# Shaping a nanobody against a putative viral acyltransferase

The target is a putative viral acyltransferase, or possibly one domain of it: MIIKVPEKDLHIIWNEVEPLIKKALDDCYTSDDILKGLIKNNFQLFISWNNKVESAVVTEVAQYPQKKVCRYFLAGGSNMNNWLEPIQQEIEKFAKLNQCQSIEVAGRKGWARKLKGYEQKIYLFSKEI

The starting binder is a nanobody: QVQLVESGGGLVQAGGSLRLSCAASGLTFSTYLMGWFRQAPGKEREFVAAILPSGIANYADSVKGRFTISRDNSKNTQYLQMNSLKPEDTAVYYCAAGTKLRAGRPEAYDYWGQGTQVTVSS

Modelled complex:
Amino acid sequence: MIIKVPEKDLHIIWNEVEPLIKKALDDCYTSDDILKGLIKNNFQLFISWNNKVESAVVTEVAQYPQKKVCRYFLAGGSNMNNWLEPIQQEIEKFAKLNQCQSIEVAGRKGWARKLKGYEQKIYLFSKEI
Amino acid sequence: QVQLVESGGGLVQAGGSLRLSCAASGLTFSTYLMGWFRQAPGKEREFVAAILPSGIANYADSVKGRFTISRDNSKNTQYLQMNSLKPEDTAVYYCAAGTKLRAGRPEAYDYWGQGTQVTVSS
Repeated sequence: MIIKVPEKDLHIIWNEVEPLIKKALDDCYTSDDILKGLIKNNFQLFISWNNKVESAVVTEVAQYPQKKVCRYFLAGGSNMNNWLEPIQQEIEKFAKLNQCQSIEVAGRKGWARKLKGYEQKIYLFSKEI
Repeated sequence: QVQLVESGGGLVQAGGSLRLSCAASGLTFSTYLMGWFRQAPGKEREFVAAILPSGIANYADSVKGRFTISRDNSKNTQYLQMNSLKPEDTAVYYCAAGTKLRAGRPEAYDYWGQGTQVTVSS
């Protein structure tokens, strides 16, 4: 089943979610930063649960001056073909209820092959200084 | 000292209903995953239902649509509403409490009640 995780359930769920999210982190965030953000309602956590947590997706609602969007921030798990479409449906439902105009992904190229109906918009370049 | 005390078991005809209760003491009930398991004679203890602190519930396939788990955190009590009972539901029903998400696994639960007998006659 797919769950948008309520804050009061986090202490039960987090120990199974953290390993999945940790693999998706970059050098900008630790798993504790994600947990603190979930507690403060800066992020949302969606999981697939079938005897155990198989996948976790962290989202963020972003308000730009002219547009409100829901973004996939982090995703982790196994057996992506089993949970990706059901989780997308729940995230889209959440995004609509929060009056988001679109959903965006800042992710690796492989996401484009798995996500139906998404259009590539921009590239991100970085340089160490 | 943690105690889990089941009540509401008994004898009922097939197609009937029962409501089980589990009163908890000695723990911060509102923070626990609560579960129901059952054991028929000569069988292993099997998962029936579990409920997260938020009220999100999970069920065994054999009871989906017939059983409803609920909780009242203000009364430190969980409930199992059992409808459309079948002879196959005959078992001792156990209340369980834990902090791990593997709700279908007995190992996920730290505390257990003594059980209440449910007997469904044909």

The site combines a helical stretch of the target, including Lys8, Asp9, Ile12, Ile13 and Glu16, with the strand residues Met1, Ile3 and Trp49 and nearby loops. The nanobody's CDR2 loop lies against target Pro6 and Asp9, CDR3 reaches target Ile13 and Glu16, and both meet target Ile12 and Trp49. Numbering is sequential along each chain and follows no antibody scheme.

All structures here are predicted, and each outcome comes from comparing computed interfaces rather than from measurement. Every mutant is made from the working design, meaning the best nanobody so far, so substituted residues always belong to the binder.

## 1. Positions 52, 53 and 54

The first mutant has phenylalanine in place of both Leu52 and Pro53, and threonine in place of Ser54. In this CDR2 segment, the leucine and proline rest against target Ile12, while the serine hydrogen-bonds to target Asp9.

It ranks far worse, with no reliable binding pose. The aromatic rings may crowd the helix, though no substitution is tested alone here.

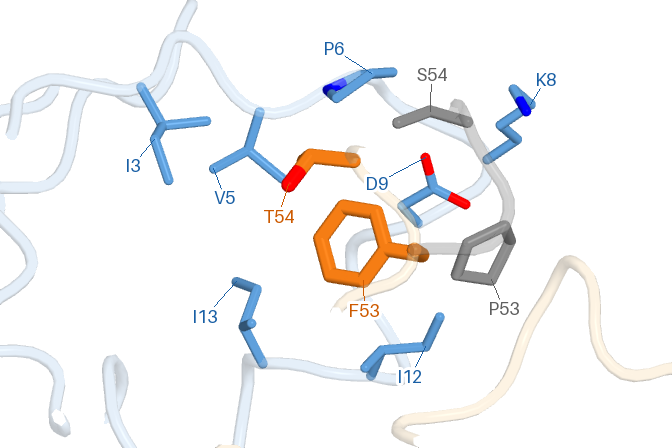
Phenylalanine in place of Pro53 and threonine in place of Ser54 near target Lys8, Asp9 and Ile12, with old side chains gray, new ones orange and target residues blue. Here and below, any dashes link polar atoms that lie close in one sampled model; the text goes by what most predictions agree on, which may be fewer bonds.

## 2. Positions 54, 101 and 102

Next come tyrosine in place of Ser54, glutamate in place of Leu101 and histidine in place of Arg102. The serine bonds to target Asp9. In CDR3, the leucine nestles among target Ile12, Ile13 and Trp49, and the arginine forms a salt bridge with target Glu16.

The predicted loss is large, and the nanobody's placement becomes uncertain. Burying a charge among hydrophobic side chains is one plausible cost.

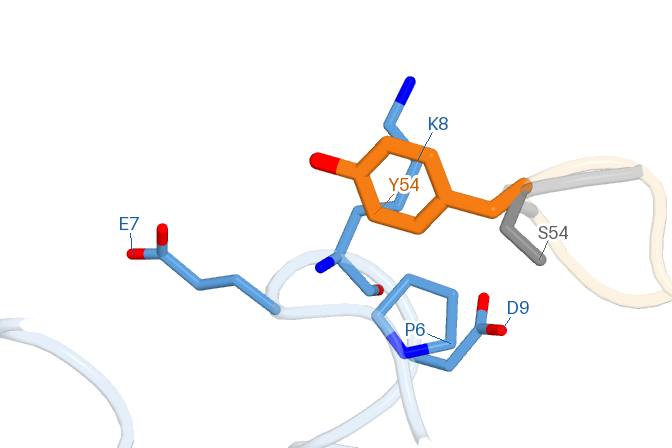
Tyrosine in place of Ser54, overlaid on the earlier pose near target Pro6, Lys8 and Asp9.

## 3. Positions 32, 99 and 104

This mutant puts asparagine in place of Tyr32 in CDR1, and alanine in place of both Thr99 and Gly104 in CDR3. The first two only graze target Ile12, and the glycine brushes target Asn51.

It ranks far worse and yields no dependable pose. Such light contacts do not explain the result.

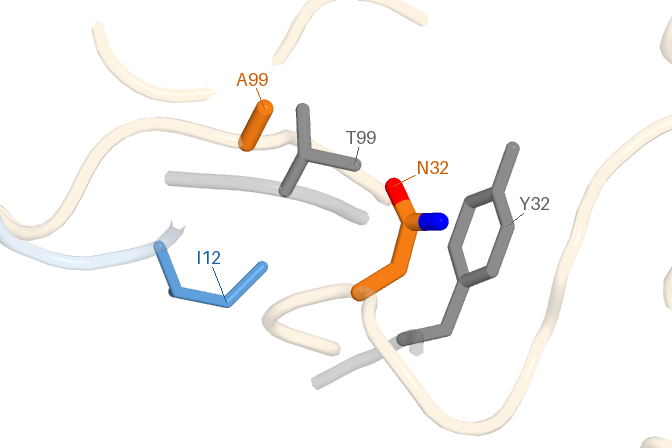
Alanine in place of Thr99 and asparagine in place of Tyr32, with target Ile12.

## 4. Positions 58, 100 and 101

Here histidine stands in place of Asn58, glutamine in place of Lys100 and threonine in place of Leu101. The asparagine lies against target Met1 and Trp49, the lysine skims target Ile12, and the leucine covers the hydrophobic patch around target Ile13.

The combination is expected to hurt badly, and no clear pose emerges. Threonine may be too short and polar for that patch, although the other substitutions could contribute.

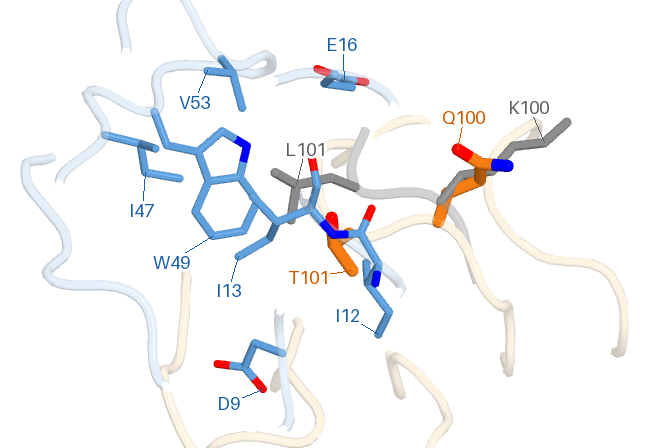
Threonine in place of Leu101 and glutamine in place of Lys100, overlaid on the earlier pose near target Ile12, Ile13 and Trp49.

## 5. Positions 32, 101 and 102

The substitutions are arginine in place of Tyr32, aspartate in place of Leu101 and serine in place of Arg102. The old residues respectively graze target Ile12, cover the hydrophobic patch and pair with target Glu16.

A large predicted loss follows, without a trustworthy pose. Aspartate probably suits the patch poorly, but its effect is not isolated.

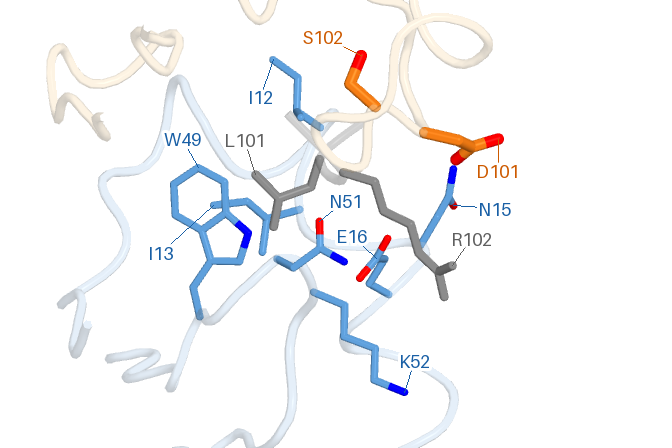
Aspartate in place of Leu101 and serine in place of Arg102, overlaid on the earlier pose near target Ile13, Glu16 and Trp49.

## 6. Glutamine at position 54

This mutant carries only glutamine in place of Ser54. The serine tucks against target Pro6 and Lys8, bonding to target Asp9 through both backbone and side chain.

It ranks far worse, and this substitution alone leaves the pose unresolved. Glutamine can form hydrogen bonds too, so its length is the likely problem.

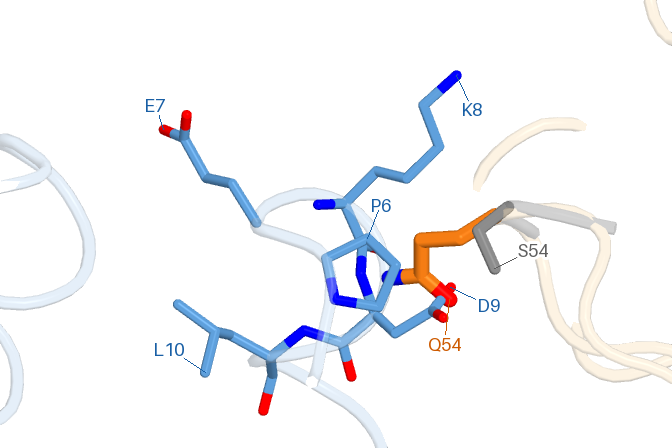
Glutamine in place of Ser54, overlaid on the earlier pose near target Pro6, Lys8 and Asp9.

## 7. Positions 53, 54 and 57

CDR2 receives aspartate in place of Pro53, lysine in place of Ser54 and leucine in place of Ala57. The proline meets target Lys8 and Ile12, the serine bonds to target Asp9, and the alanine just reaches target Met1.

Together they are expected to hurt greatly, and no convincing complex forms. Lysine may be too long for the serine's niche, despite complementing the nearby negative charge.

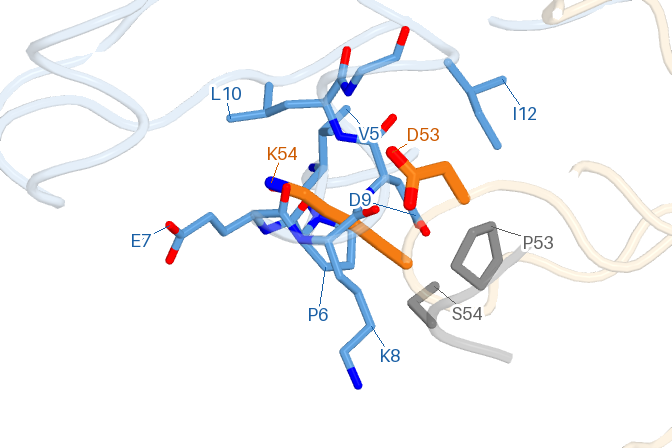
Aspartate in place of Pro53 and lysine in place of Ser54, overlaid on the earlier pose near target Lys8, Asp9 and Ile12.

## 8. Positions 33, 53 and 57

Now threonine appears in place of Leu33, serine in place of Pro53 and glycine in place of Ala57. The proline sits against target Lys8 and Ile12, while the leucine and alanine lightly touch target Ile12 and Met1, respectively.

The mutant ranks far worse and cannot be placed reliably. Losing a proline while adding a glycine may loosen CDR2.

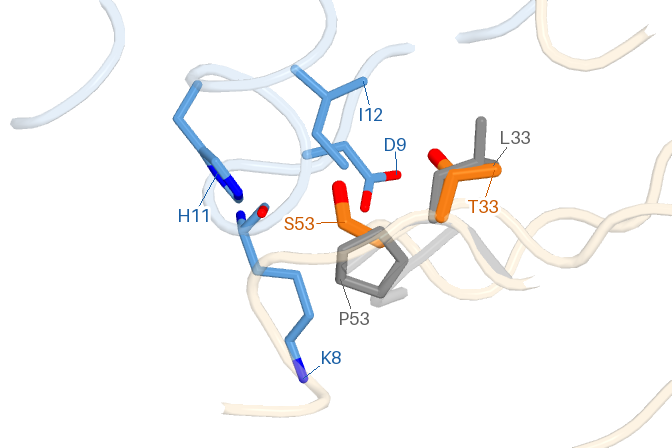
Serine in place of Pro53 and threonine in place of Leu33, overlaid on the earlier pose near target Lys8 and Ile12.

## 9. Glutamate at position 54

The sole substitution is glutamate in place of Ser54, the hydrogen-bond partner of target Asp9.

The result is a large predicted loss with no settled pose. Repulsion from the aspartate may contribute, but neutral glutamine also fares badly, which points to size.

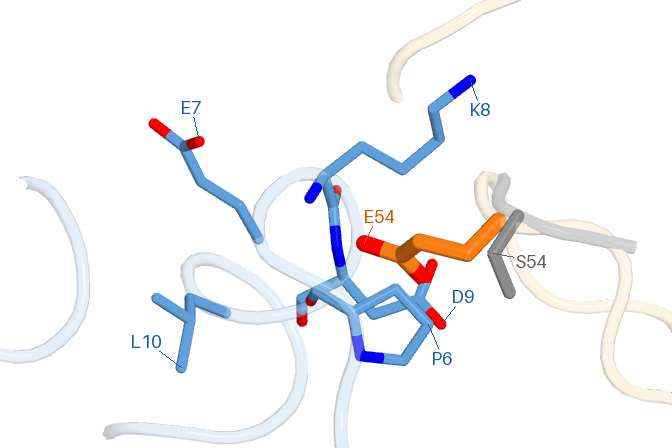
Glutamate in place of Ser54, overlaid on the earlier pose near target Pro6, Lys8 and Asp9.

## 10. Positions 58 and 102

This mutant has leucine in place of Asn58 and serine in place of Arg102. The asparagine touches target Met1 and Trp49, while the arginine pairs with target Glu16 and leans on target Lys52.

It ranks better and becomes the working design. Binder Leu58 rests on target Trp49, binder Ser102 hydrogen-bonds to target Glu16, and a new hydrogen bond joins the backbones of binder Leu101 and target Ile12. Leucine plausibly suits the indole ring better than asparagine does, though either substitution could account for the gain.

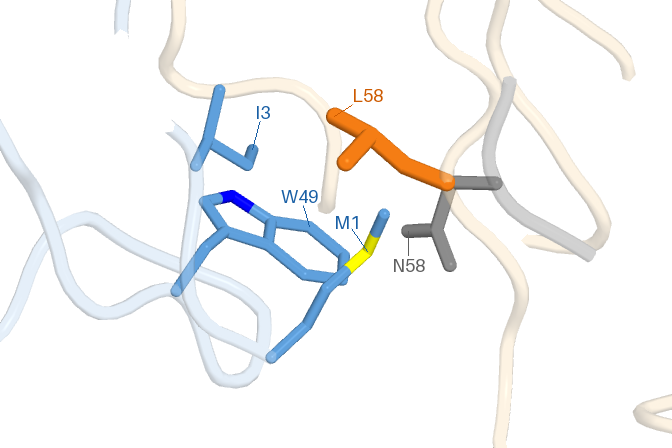
Leucine in place of Asn58, with target Met1, Ile3 and Trp49.

## 11. Glycine at position 108

The substitution is glycine in place of Ala108, a CDR3 residue with no persistent target contact.

It is expected to help, and joins the working design. The glycine makes no lasting contact either, so the cause is unclear. Extra backbone freedom might let CDR3 settle more comfortably.

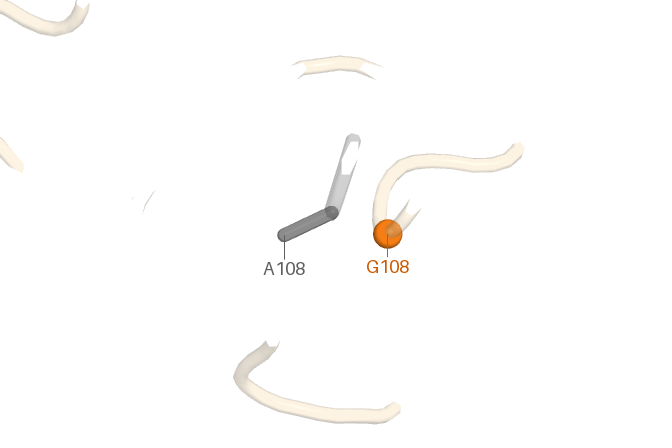
Glycine in place of Ala108, with no target residue close enough to draw.

## 12. Positions 101, 104 and 105

CDR3 takes phenylalanine in place of Leu101, serine in place of Gly104 and alanine in place of Arg105. The leucine covers the hydrophobic patch, the glycine skims target Trp49 and Asn51, and the arginine has no regular target partner.

This mutant ranks far worse. The phenylalanine extends to target Ile47 and Val53, and the serine meets target Asn51. Elsewhere, some contacts appear, but binder Leu52, Ser54 and Lys100 lose their packing against target Ile12, Lys8 and Asn15, respectively. The ring's reach may shift the interface unfavorably, although the other substitutions could be responsible.

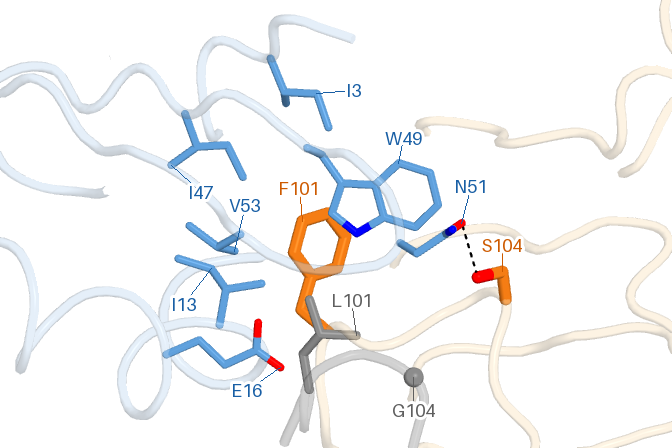
Phenylalanine in place of Leu101 and serine in place of Gly104, with target Ile47, Trp49, Asn51 and Val53.

## 13. Positions 53, 58 and 99

Here serine stands in place of Pro53, isoleucine in place of Leu58 and valine in place of Thr99. The proline rests on target Ile12, the leucine lies on target Trp49, and the threonine grazes target His11 and Ile12.

The predicted loss is large. The new serine hydrogen-bonds to target Asp9 and the backbone of target Lys8, but neither it nor binder Leu101 packs against target Ile12. The other substitutions leave their own contacts similar. Added polar bonds apparently cannot repay the lost hydrophobic packing.

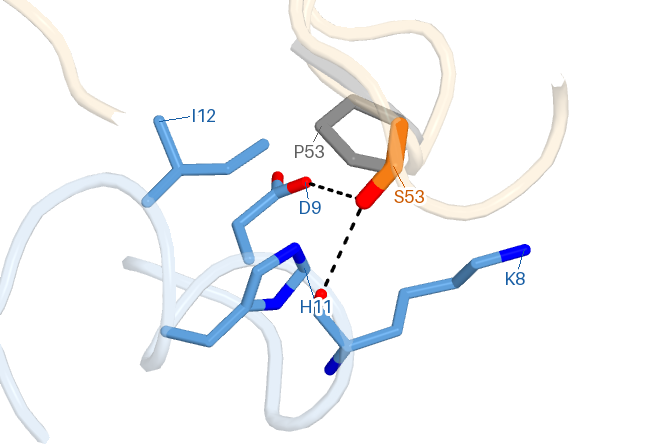
Serine in place of Pro53, with target Lys8, Asp9 and Ile12.

## 14. Positions 52, 56 and 101

This mutant puts arginine in place of both Leu52 and Ile56, and threonine in place of Leu101. Both leucines contact target Ile12 and Ile13, and the isoleucine covers target Ile3 and Pro6.

It ranks far worse, with no credible pose. Charged and polar groups are probably poor partners for these nonpolar surfaces.

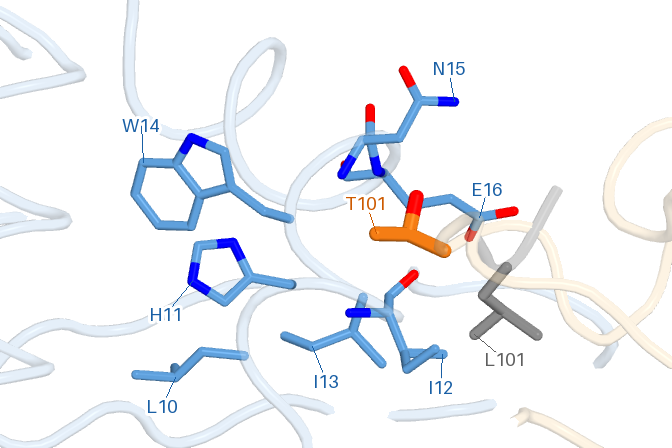
Threonine in place of Leu101, overlaid on the earlier pose near target Ile12 and Ile13.

## 15. Positions 98, 99 and 104

CDR3 receives alanine in place of Gly98 and serine in place of both Thr99 and Gly104. The first two brush target Ile12, and the third brushes target Trp49 and Asn51.

The ranking is essentially unchanged, so the working design stays. The contacts remain light, suggesting that these positions can accommodate such small side chains.

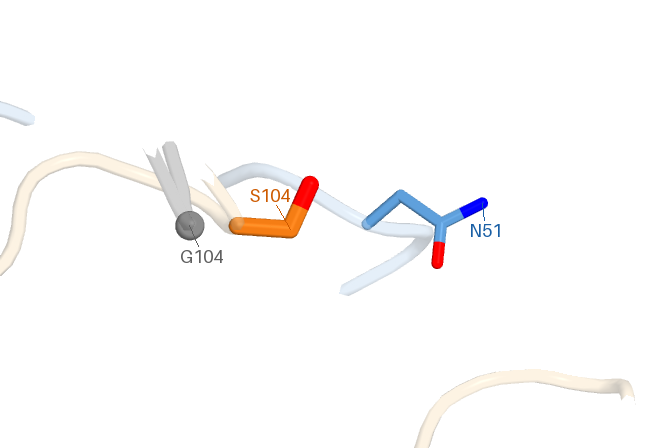
Serine in place of Gly104, with target Asn51.

## 16. Positions 59 and 100

Next come leucine in place of Tyr59 and threonine in place of Lys100. The tyrosine just reaches target Trp49 and Asn51, while the lysine lies against target Asn15.

The mutant ranks about level and is not carried forward. The leucine grazes target Trp49, and the threonine only skims target Ile12 and Asn15, so the lysine's packing seems dispensable.

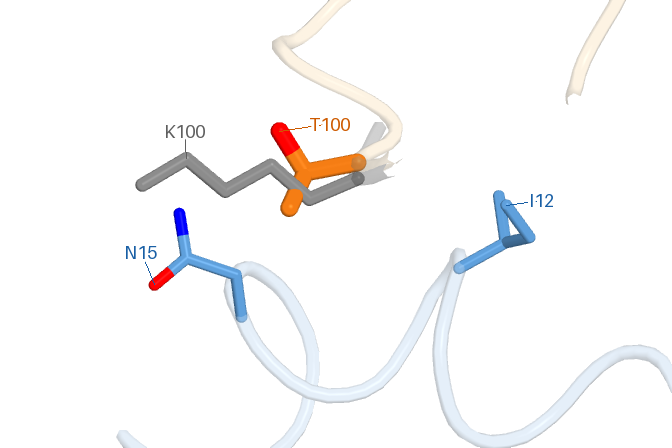
Threonine in place of Lys100, with target Ile12 and Asn15.

## 17. Threonine at position 54

This time threonine appears alone in place of Ser54, which touches target Pro6 and Lys8 and bonds to target Asp9.

It is expected to hurt, though less severely than glutamine or glutamate. Threonine keeps the hydrogen bonds, but its packing moves from target Lys8 to Asp9. Even an added methyl group seems awkward here.

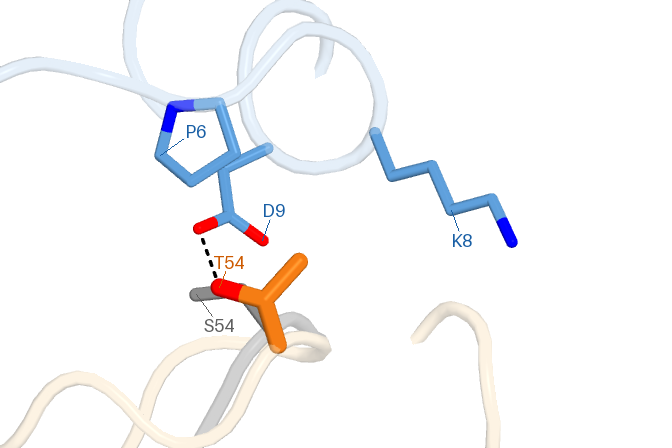
Threonine in place of Ser54, with target Pro6, Lys8 and Asp9.

## 18. Positions 59, 101 and 109

This mutant has leucine in place of Tyr59, tyrosine in place of Leu101 and tryptophan in place of Tyr109. Binder Tyr59 brushes target Trp49 and Asn51, Leu101 covers the hydrophobic patch, and Tyr109 has no consistent target contact.

The result is a predicted gain, and all three enter the working design. Binder Tyr101 keeps the backbone bond to target Ile12 and adds one to target Asn15. Its ring lies against target Glu16, Trp49 and Asn51, and its hydroxyl bonds to target Trp49 and the backbone of Asn51. This mix of aromatic and polar contacts is the likeliest reason, since the other new residues make little or no target contact, but no mutant isolates it.

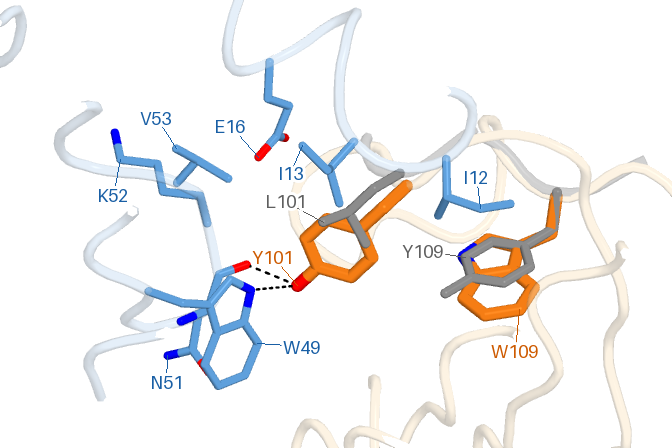
Tyrosine in place of Leu101 and tryptophan in place of Tyr109, with target Glu16, Trp49 and Asn51.

## The resulting nanobody

Mutant 18 is the best design overall: QVQLVESGGGLVQAGGSLRLSCAASGLTFSTYLMGWFRQAPGKEREFVAAILPSGIALLADSVKGRFTISRDNSKNTQYLQMNSLKPEDTAVYYCAAGTKYSAGRPEGWDYWGQGTQVTVSS

It carries Leu58, Leu59, Tyr101, Ser102, Gly108 and Trp109, ranks far better than the start, and has a confidently predicted interface.

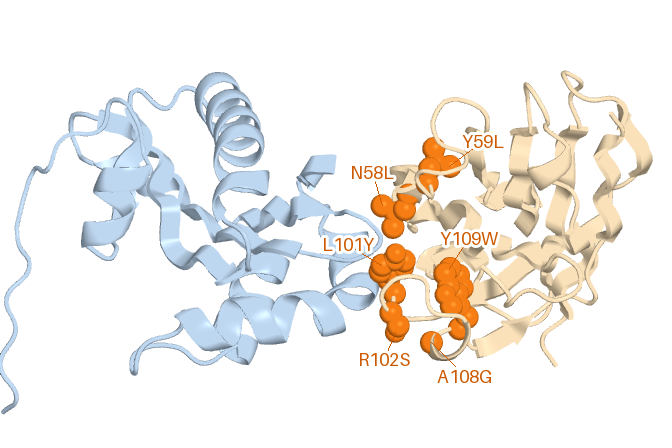
The final complex, with the target pale blue, the binder pale orange and side chains that differ from the start as orange spheres.

## What this target wants

The predictions favor hydrophobic cover for target Ile12 and Trp49, edged with closely fitted hydrogen bonds. Binder Leu33, Leu52 and Pro53 surround the isoleucine, while Leu58 and the framework's Phe47 meet the tryptophan. Binder Ile56 covers target Ile3 and Pro6, and the backbone of binder Thr31 bonds to target His11.

The clearest preference is for serine at binder position 54, facing target Asp9, where even threonine is a predicted loss. At position 101, the favored design has tyrosine, which offers both a ring and a hydroxyl. Mutants with acidic residues, threonine or phenylalanine there rank far worse, though always alongside other substitutions. The salt bridge to target Glu16 appears optional, and glycine is favored at binder position 108, away from the interface.

The predictions argue against enlarging binder Ser54, placing charges against the nonpolar surfaces, and trading packing on target Ile12 for extra hydrogen bonds.